Shaping a nanobody against YtxJ

A phenylalanine in a loop of YtxJ, a bacillithiol system redox-active protein from Flavobacteriia, offers an aromatic landmark among the histidines and charged residues of this site. The binder is a nanobody. Every complex here is modeled, and every binding outcome is a prediction rather than a measurement.

Target sequence: MNWTVLEGTADLHALEAASGDRGFLVLKHSTRCPVSSQAALSLQRWEAPADTPPLFLVYVVEDRSLSLAMADRWEVRHESPQLLWWLNGKIQHHTSHFEVRGTTISAWMDQTIAPNLG

Starting binder: QVKLEESGGGLVQAGGSLRLSCAASGRTFSIGLIGWFRQTPGKERELVAAINLYRGKPHYADSVKGRFTISRDNAKSTVYLQMNSLKPEDTAVYYCAAEDVDEDLWYWGPGTQVTVSS

The predicted pose of the binder on its target:
């Protein structure tokens, strides 16, 4: 799947306000972390379903202040790699390290879409 | 400075066993993930086994499940990889690696050679 790299000055309130019905995914990525590099490659190669939420990437070392602001704002302990799904005003799902992969996103979508009608 | 140092590598016959150790020394830090990667010539480093120190959950590559066991010494920043039923395909340089959660950095050992003869 493809992603949009967030600039270090990105406004998280504006990102949330611009989100659509599916919310959005965030990948916290470190180019210095082998687990993070494998996770990013795995997601890049993954054939995402058409209804997959848009994915944003933050470089946790280069844009550390944005990365820590996410942890503070969303009240999710910082890890790398970390995948988060913001939906309906909050982080509905998050995972780190070895579960950061396309099958996790699929499982979240099945879990969130199947019971939820509104 | 943080240093990781592997030991326990060597030459072993197929079906045999080895135990790798990784000792951390130097400045203390908040360790997240710690474990073992391996690399063969012409290939990228691949994860072998890792353990999350605050969640305590071990993770294994599919190729080593049931044969390898990662463990830690609770009193020290030391991890072990027990490698049983070794195969020639396990021949590689094995690297210890640890995540510094506070700095979003990873530390690597220099690697130890494991050679499994048929």
């Amino acid at each position: 799947m493809n992603w949009t790299v967030l600039e270090g000055t990105a406004d998280l309130h504006a990102l949330e306000a611009a989100s659509g019905d599916r919310g959005f995914l965030v990948l916290k990525h470190s180019t210095r972390c082998p687990v993070s590099s494998q996770a990013a490659l795995s997601l890049q190669r993954w054939e995402a379903p058409a209804d997959t939420p848009p994915l944003f990437l933050v470089y946790v070392v280069e844009d550390r202040s944005l990365s820590l602001a996410m942890a503070d704002r969303w009240e999710v302990r910082h890890e790398s790699p970390q995948l988060l799904w913001w939906l309906n005003g909050k982080i509905q799902h998050h995972t780190s390290h070895f579960e950061v992969r396309g099958t996790t996103i699929s499982a979240w979508m099945d879990q969130t879409i199947a019971p939820n009608l509104g | 400075q943080v240093k990781l140092e592997e030991s326990g590598g060597g030459l072993v016959q197929a079906g045999g066993s080895l135990r790798l150790s990784c000792a951390a020394s130097g400045r203390t830090f908040s360790i997240g993930l710690i474990g073992w990667f391996r690399q063969t010539p012409g290939k990228e480093r691949e994860l072998v086994a890792a353990i999350n120190l605050y969640r305590g959950k071990p993770h294994y590559a599919d190729s080593v499940k049931g044969r390898f066991t990662i463990s830690r010494d609770n009193a020290k920043s030391t991890v072990y990889l027990q490698m049983n039923s070794l195969k020639p395909e396990d021949t590689a340089v094995y690297y210890c690696a640890a995540e510094d959660v506070d700095e979003d950095l990873w530390y690597w050992g220099p690697g130890t050679q494991v050679t499994v003869s048929s």

Residues are numbered sequentially along each chain, not by an antibody scheme. The landmark is target Phe98, initially surrounded by binder Leu33, Leu47, Ala50 and His59. Substitutions always refer to the binder, and each variant is built on and compared with the best design so far, the incumbent.

Is the interaction with the target likely to be reinforced by E99Y? Result: No, it is predicted to be severely undermined. Binder Glu99, in CDR3, hydrogen bonds to target His97. With tyrosine, no reliable complex emerges, perhaps because a bulky, neutral ring cannot replace a carboxylate at this polar spot.

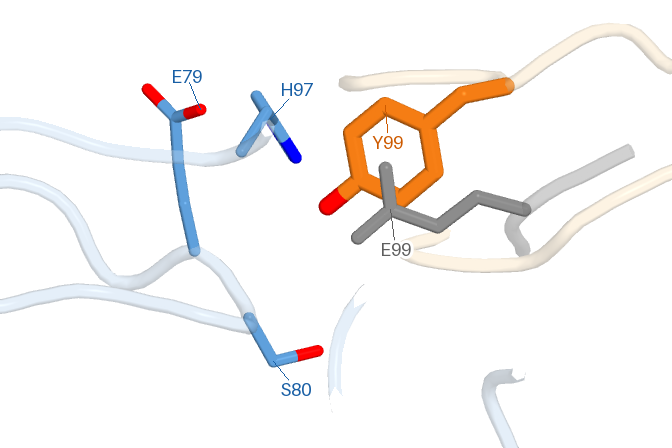
E99Y near target Glu79, Ser80 and His97, with the old side chain gray, the new one orange and target residues blue. Dashes in these pictures mark polar contacts in a single prediction; some don't hold up in repeat predictions, and the text doesn't count them.

Would V101P hurt the binder's grip on the target? Result: No, it is expected to improve it. In CDR3, valine only grazes target His78, and proline grazes both Arg77 and His78, while binder Leu33 loses contact with target Val35. These contacts hardly explain the gain; proline may stiffen the loop in a useful shape. V101P joins the incumbent.

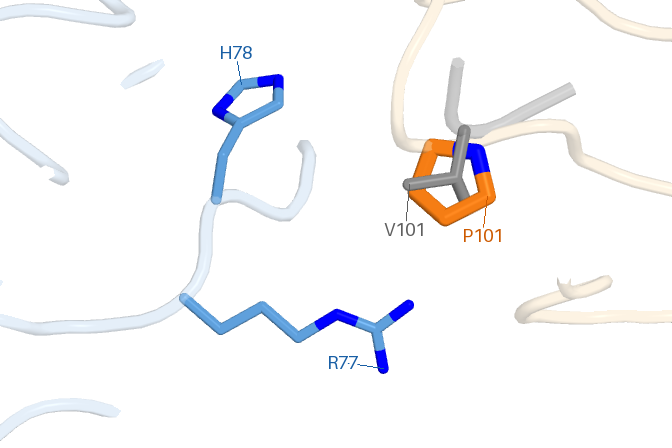
V101P beside target Arg77 and His78.

With Pro101 in place, does the E99Y variant bind more tightly than the incumbent? Result: No; predicted binding is far weaker. Tyrosine again replaces the glutamate that hydrogen bonds to target His97, and again the binder finds no dependable position. The nearby proline does not rescue it.

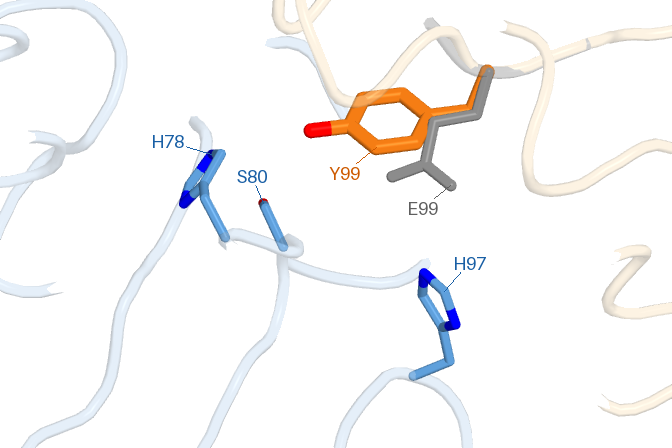
E99Y laid onto the earlier design's pose, with target His78, Ser80 and His97.

Is L33P likely to reinforce the interaction? Result: No, the prediction is a large loss. Binder Leu33, in CDR1, rests against target His97 and Phe98, and the proline variant yields no credible complex. Proline probably lacks the reach to cover those rings and may also distort the backbone.

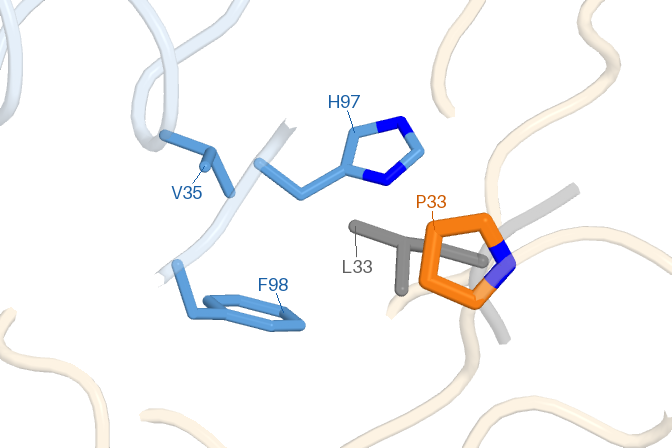
L33P with target Val35, His97 and Phe98.

Would L53T+Y54R+E99F+W106M hurt the binder's grip? Result: Yes, modeled binding weakens sharply. In the incumbent's CDR2, Leu53 has no lasting target contact, while Tyr54 lies against target Arg77 and hydrogen bonds to it. In CDR3, Glu99 bonds to target His97 and Trp106 covers target Cys33 and Val35. The variant has no trustworthy placement. Another aromatic ring at 99 is a plausible culprit, but the substitutions cannot be separated.

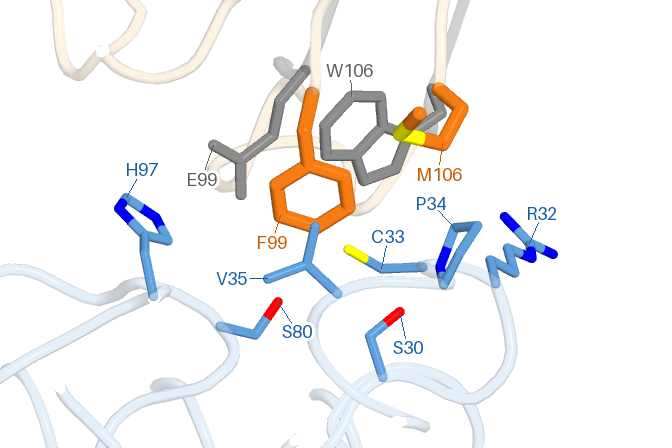
W106M and E99F, with target residues including Cys33, Val35, Ser80 and His97.

Does the Y54F variant bind more tightly than the incumbent? Result: No, computed binding is essentially unchanged. Removing the hydroxyl costs the hydrogen bond to target Arg77, and the remaining ring keeps no consistent contact. Tyrosine's hold on Arg77 therefore seems to contribute little. The incumbent keeps Tyr54.

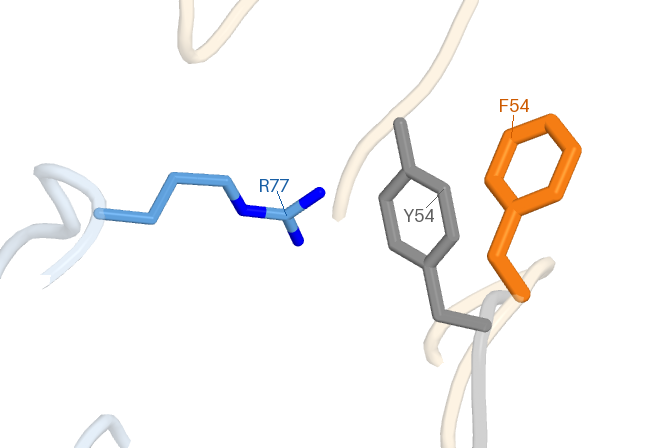
Y54F beside target Arg77.

Is the interaction likely to be reinforced by E99L? Result: No, it is expected to suffer badly. Leucine is close to glutamate in size but cannot hydrogen bond to target His97, and no convincing complex forms. This suggests that binder position 99 needs polarity or charge, and that bulk alone does not explain the tyrosine results.

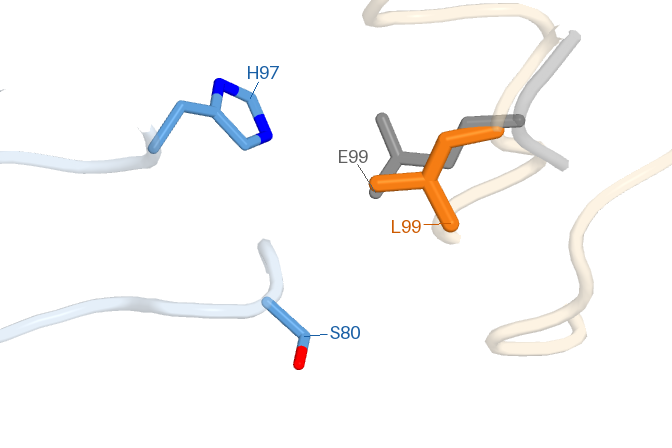
E99L with target Ser80 and His97.

Would L33F+Y54T+E99L+W106V hurt the binder's grip? Result: Yes, predicted binding is much weaker. This variant enlarges the side chain against target His97 and Phe98, shrinks those against target Arg77, Cys33 and Val35, and removes the carboxylate that bonds to His97. Its placement is unresolved. E99L is highly damaging alone, so little can be learned about its companions.

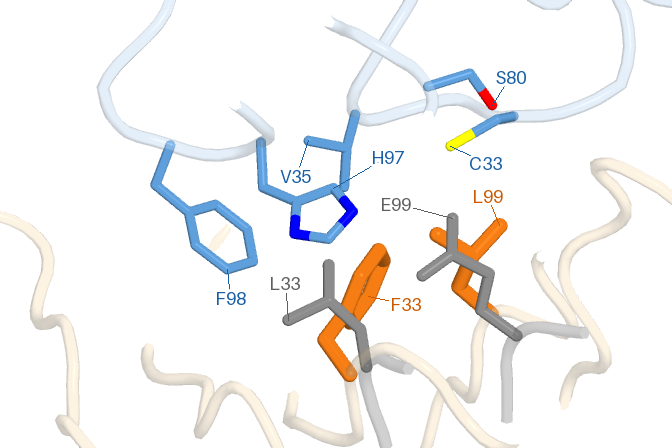
L33F and E99L, with target Cys33, Val35, Ser80, His97 and Phe98.

Does the H59F variant bind more tightly than the incumbent? Result: No; modeled binding is weaker. Histidine and phenylalanine at this CDR2 position both lean on target Phe98, so the contacts leave the loss unexplained. Histidine's smaller, polar ring may simply suit the edge of this patch better.

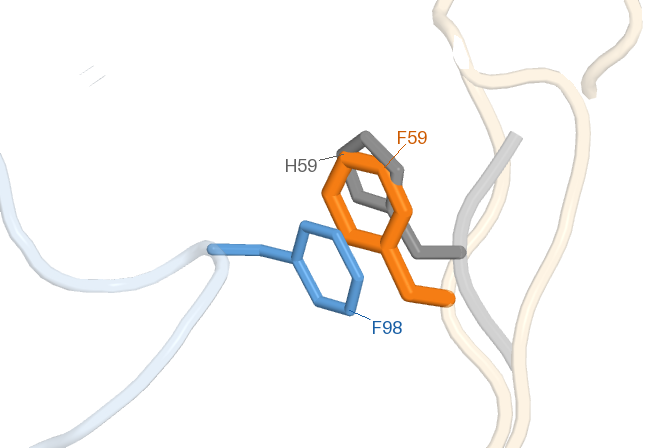
H59F against target Phe98.

Is L33S likely to reinforce the interaction? Result: No, it is predicted to undermine it greatly. Small, polar serine replaces the leucine against target His97 and Phe98, and the binder no longer docks reliably. Since serine lacks proline's backbone constraint, the shared lesson appears to be that these rings need substantial nonpolar cover.

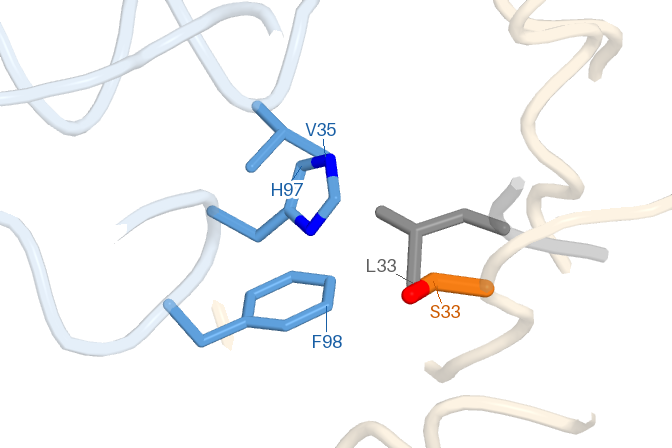
L33S with target Val35, His97 and Phe98.

Would P101L hurt the binder's grip? Result: Yes, it is expected to weaken binding. Proline only brushes target Arg77 and His78, whereas leucine settles against Glu79. A greasy side chain is a poor partner for a carboxylate, and any stiffening from proline is gone; either could explain the loss.

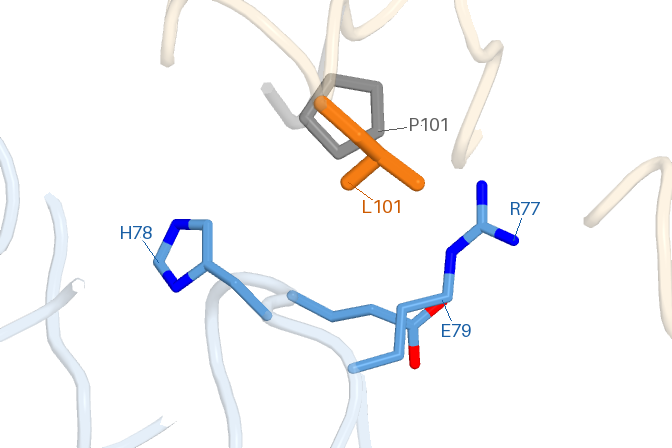
P101L with target Arg77, His78 and Glu79.

Does the D102A variant bind more tightly than the incumbent? Result: No, predicted binding stays about level. This CDR3 residue hydrogen bonds to target Arg64 through its backbone, which alanine preserves, so the acidic side chain seems dispensable. Binder Asn52 gains a hydrogen bond to target Glu79, without evident benefit. Asp102 stays.

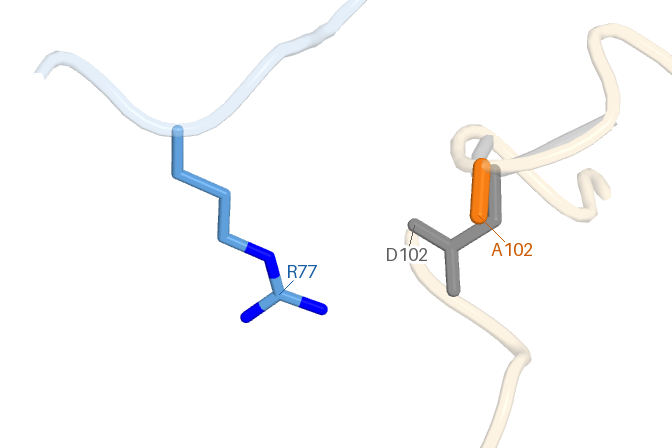
D102A, shown with target Arg77.

Is the interaction likely to be reinforced by G32S+Y54R+L105E+W106M? Result: Yes, the predicted gain is large. In CDR3, Leu105 only skims target Arg32, but glutamate forms a salt bridge with it. In CDR2, arginine gives up tyrosine's hydrogen bond to target Arg77 and bridges to Glu79, while still lying against the similarly charged Arg77. Binder Met106 lightly touches target Arg32, Cys33 and Pro34, replacing tryptophan's firmer contact with Cys33 and Val35. In CDR1, Ser32 grazes target Glu79 and His97, where glycine had no regular contact.

Elsewhere, binder Glu99 gains a hydrogen bond to target Ser80, and Pro101 comes to rest on target His78 as Asp104 loses its packing there. Better charge pairing is a reasonable explanation, though no single substitution can be credited. All four are carried forward.

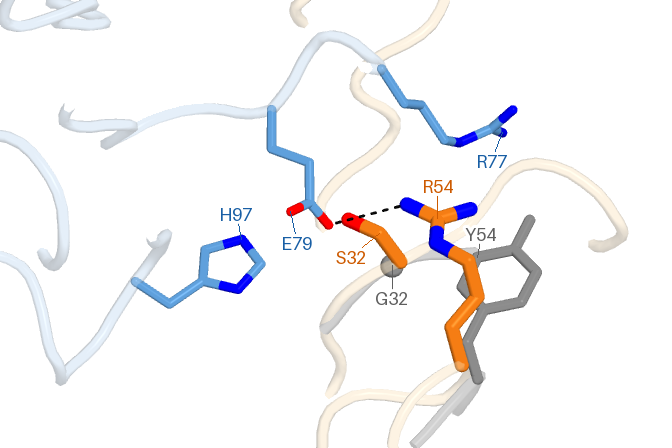
Y54R and G32S, with target Arg77, Glu79 and His97.

Would L33R+R55K+P101N+D104G hurt the binder's grip? Result: Yes, computed binding falls steeply, with no reliable complex. The variant puts a charge against target His97 and Phe98, replaces the proline on target His78, and shortens the CDR2 arginine that bonds to target Glu79 and His97. Glycine also strips away the CDR3 aspartate that pairs with target Arg64, bonds to His78 and contacts Val60. Any of these could contribute.

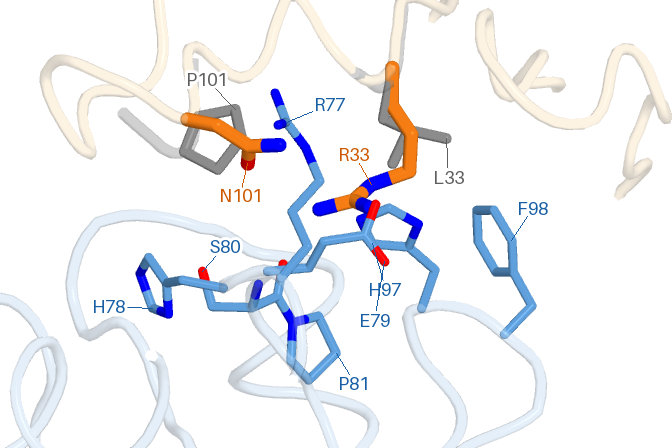
L33R and P101N laid onto the earlier design's pose, with target residues including His78, Glu79, His97 and Phe98.

Does the P101Y variant bind more tightly than the incumbent? Result: No; binding is predicted to be weaker. Proline now sits against target His78, while the larger tyrosine merely brushes Arg77 and His78. Binder Asp104 regains its packing against His78, which does not compensate. As with leucine, a compact, rigid residue seems the better fit.

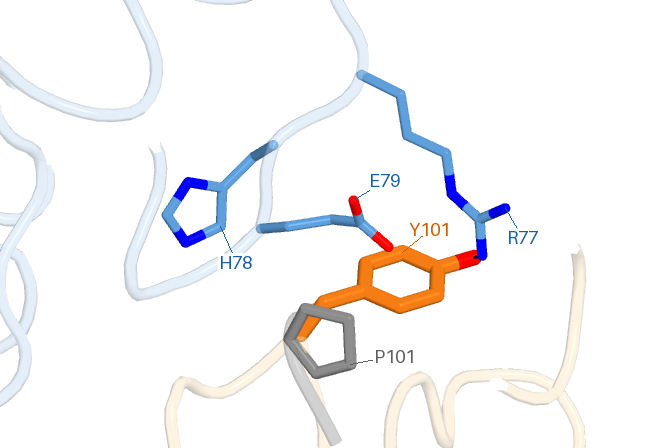
P101Y with target Arg77, His78 and Glu79.

Is N52S likely to reinforce the interaction? Result: Yes, modeled binding strengthens. Serine at this CDR2 position keeps asparagine's hydrogen bond to target His97 and also nestles against it. Binder Leu33 recovers contact with target Val35, and Arg54 gains packing against target Glu79 and a hydrogen bond to the backbone of His78. Binder Arg55 loses its bridge to target Glu79, and binder Glu99 its bond to His97, so that particular bond appears not to be essential. The shorter side chain may allow a closer fit, and N52S is kept.

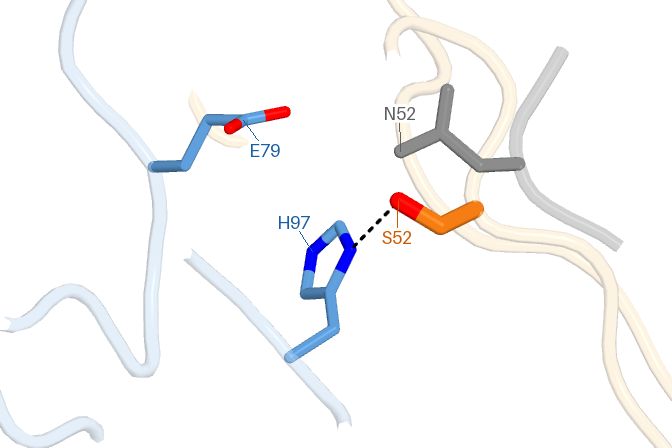
N52S with target Glu79 and His97.

Would D104E hurt the binder's grip? Result: Yes, weaker binding is expected. Glutamate keeps aspartate's salt bridge to target Arg64, hydrogen bond to His78, contact with Val60 and backbone bond to Arg32. It adds packing against Arg64 and His78, while binder Arg55 regains its bridge to target Glu79 and contacts Ser96. The added contacts do not explain the loss; the longer side chain may be strained. Asp104 stays.

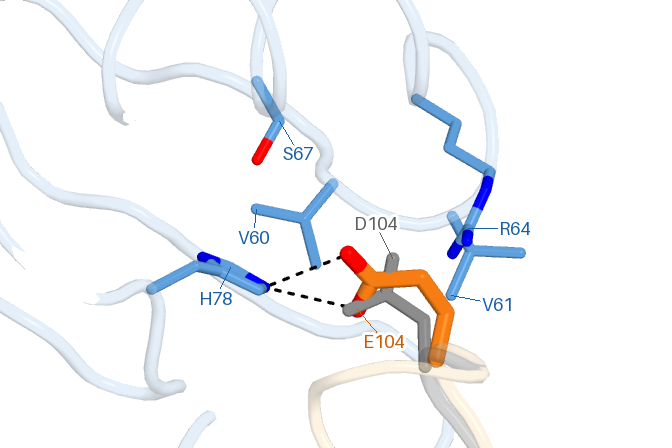
D104E with target residues including Val60, Arg64 and His78.

The best design overall carries G32S+N52S+Y54R+V101P+L105E+W106M. Its interface is modeled with confidence, and it is predicted to bind far better than the starting nanobody.

Final binder: QVKLEESGGGLVQAGGSLRLSCAASGRTFSISLIGWFRQTPGKERELVAAISLRRGKPHYADSVKGRFTISRDNAKSTVYLQMNSLKPEDTAVYYCAAEDPDEDEMYWGPGTQVTVSS

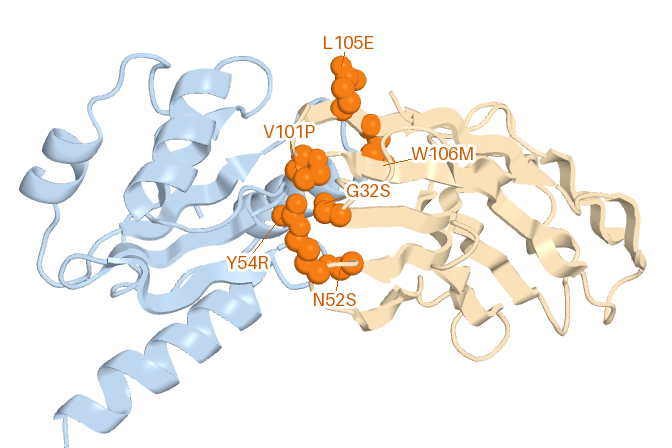
The final complex, with the target pale blue, the binder pale orange and side chains that differ from the start as orange spheres.

The predictions favor nonpolar cover for target Val35, His97 and Phe98, with leucine at binder position 33. They prefer histidine to phenylalanine at 59, and a small hydrogen-bonding serine at 52 against target His97. Binder position 99 favors glutamate, which ends up bonded to target Ser80, and 101 favors proline against target His78. Framework Phe37 and Trp108 cover target Pro34, though neither is tested.

Around this core, the predictions favor complementary charges: a short aspartate at binder 104 for target Arg64 and, supported only as part of a group, glutamate at 105 for target Arg32 and arginine at 54 for target Glu79. Binder Arg55 and Lys57 also pair with target Glu99 in the final model. They disfavor aromatic or greasy residues at binder 99, proline or serine at 33, leucine or tyrosine at 101, and a longer acid at 104, even when the change adds contacts.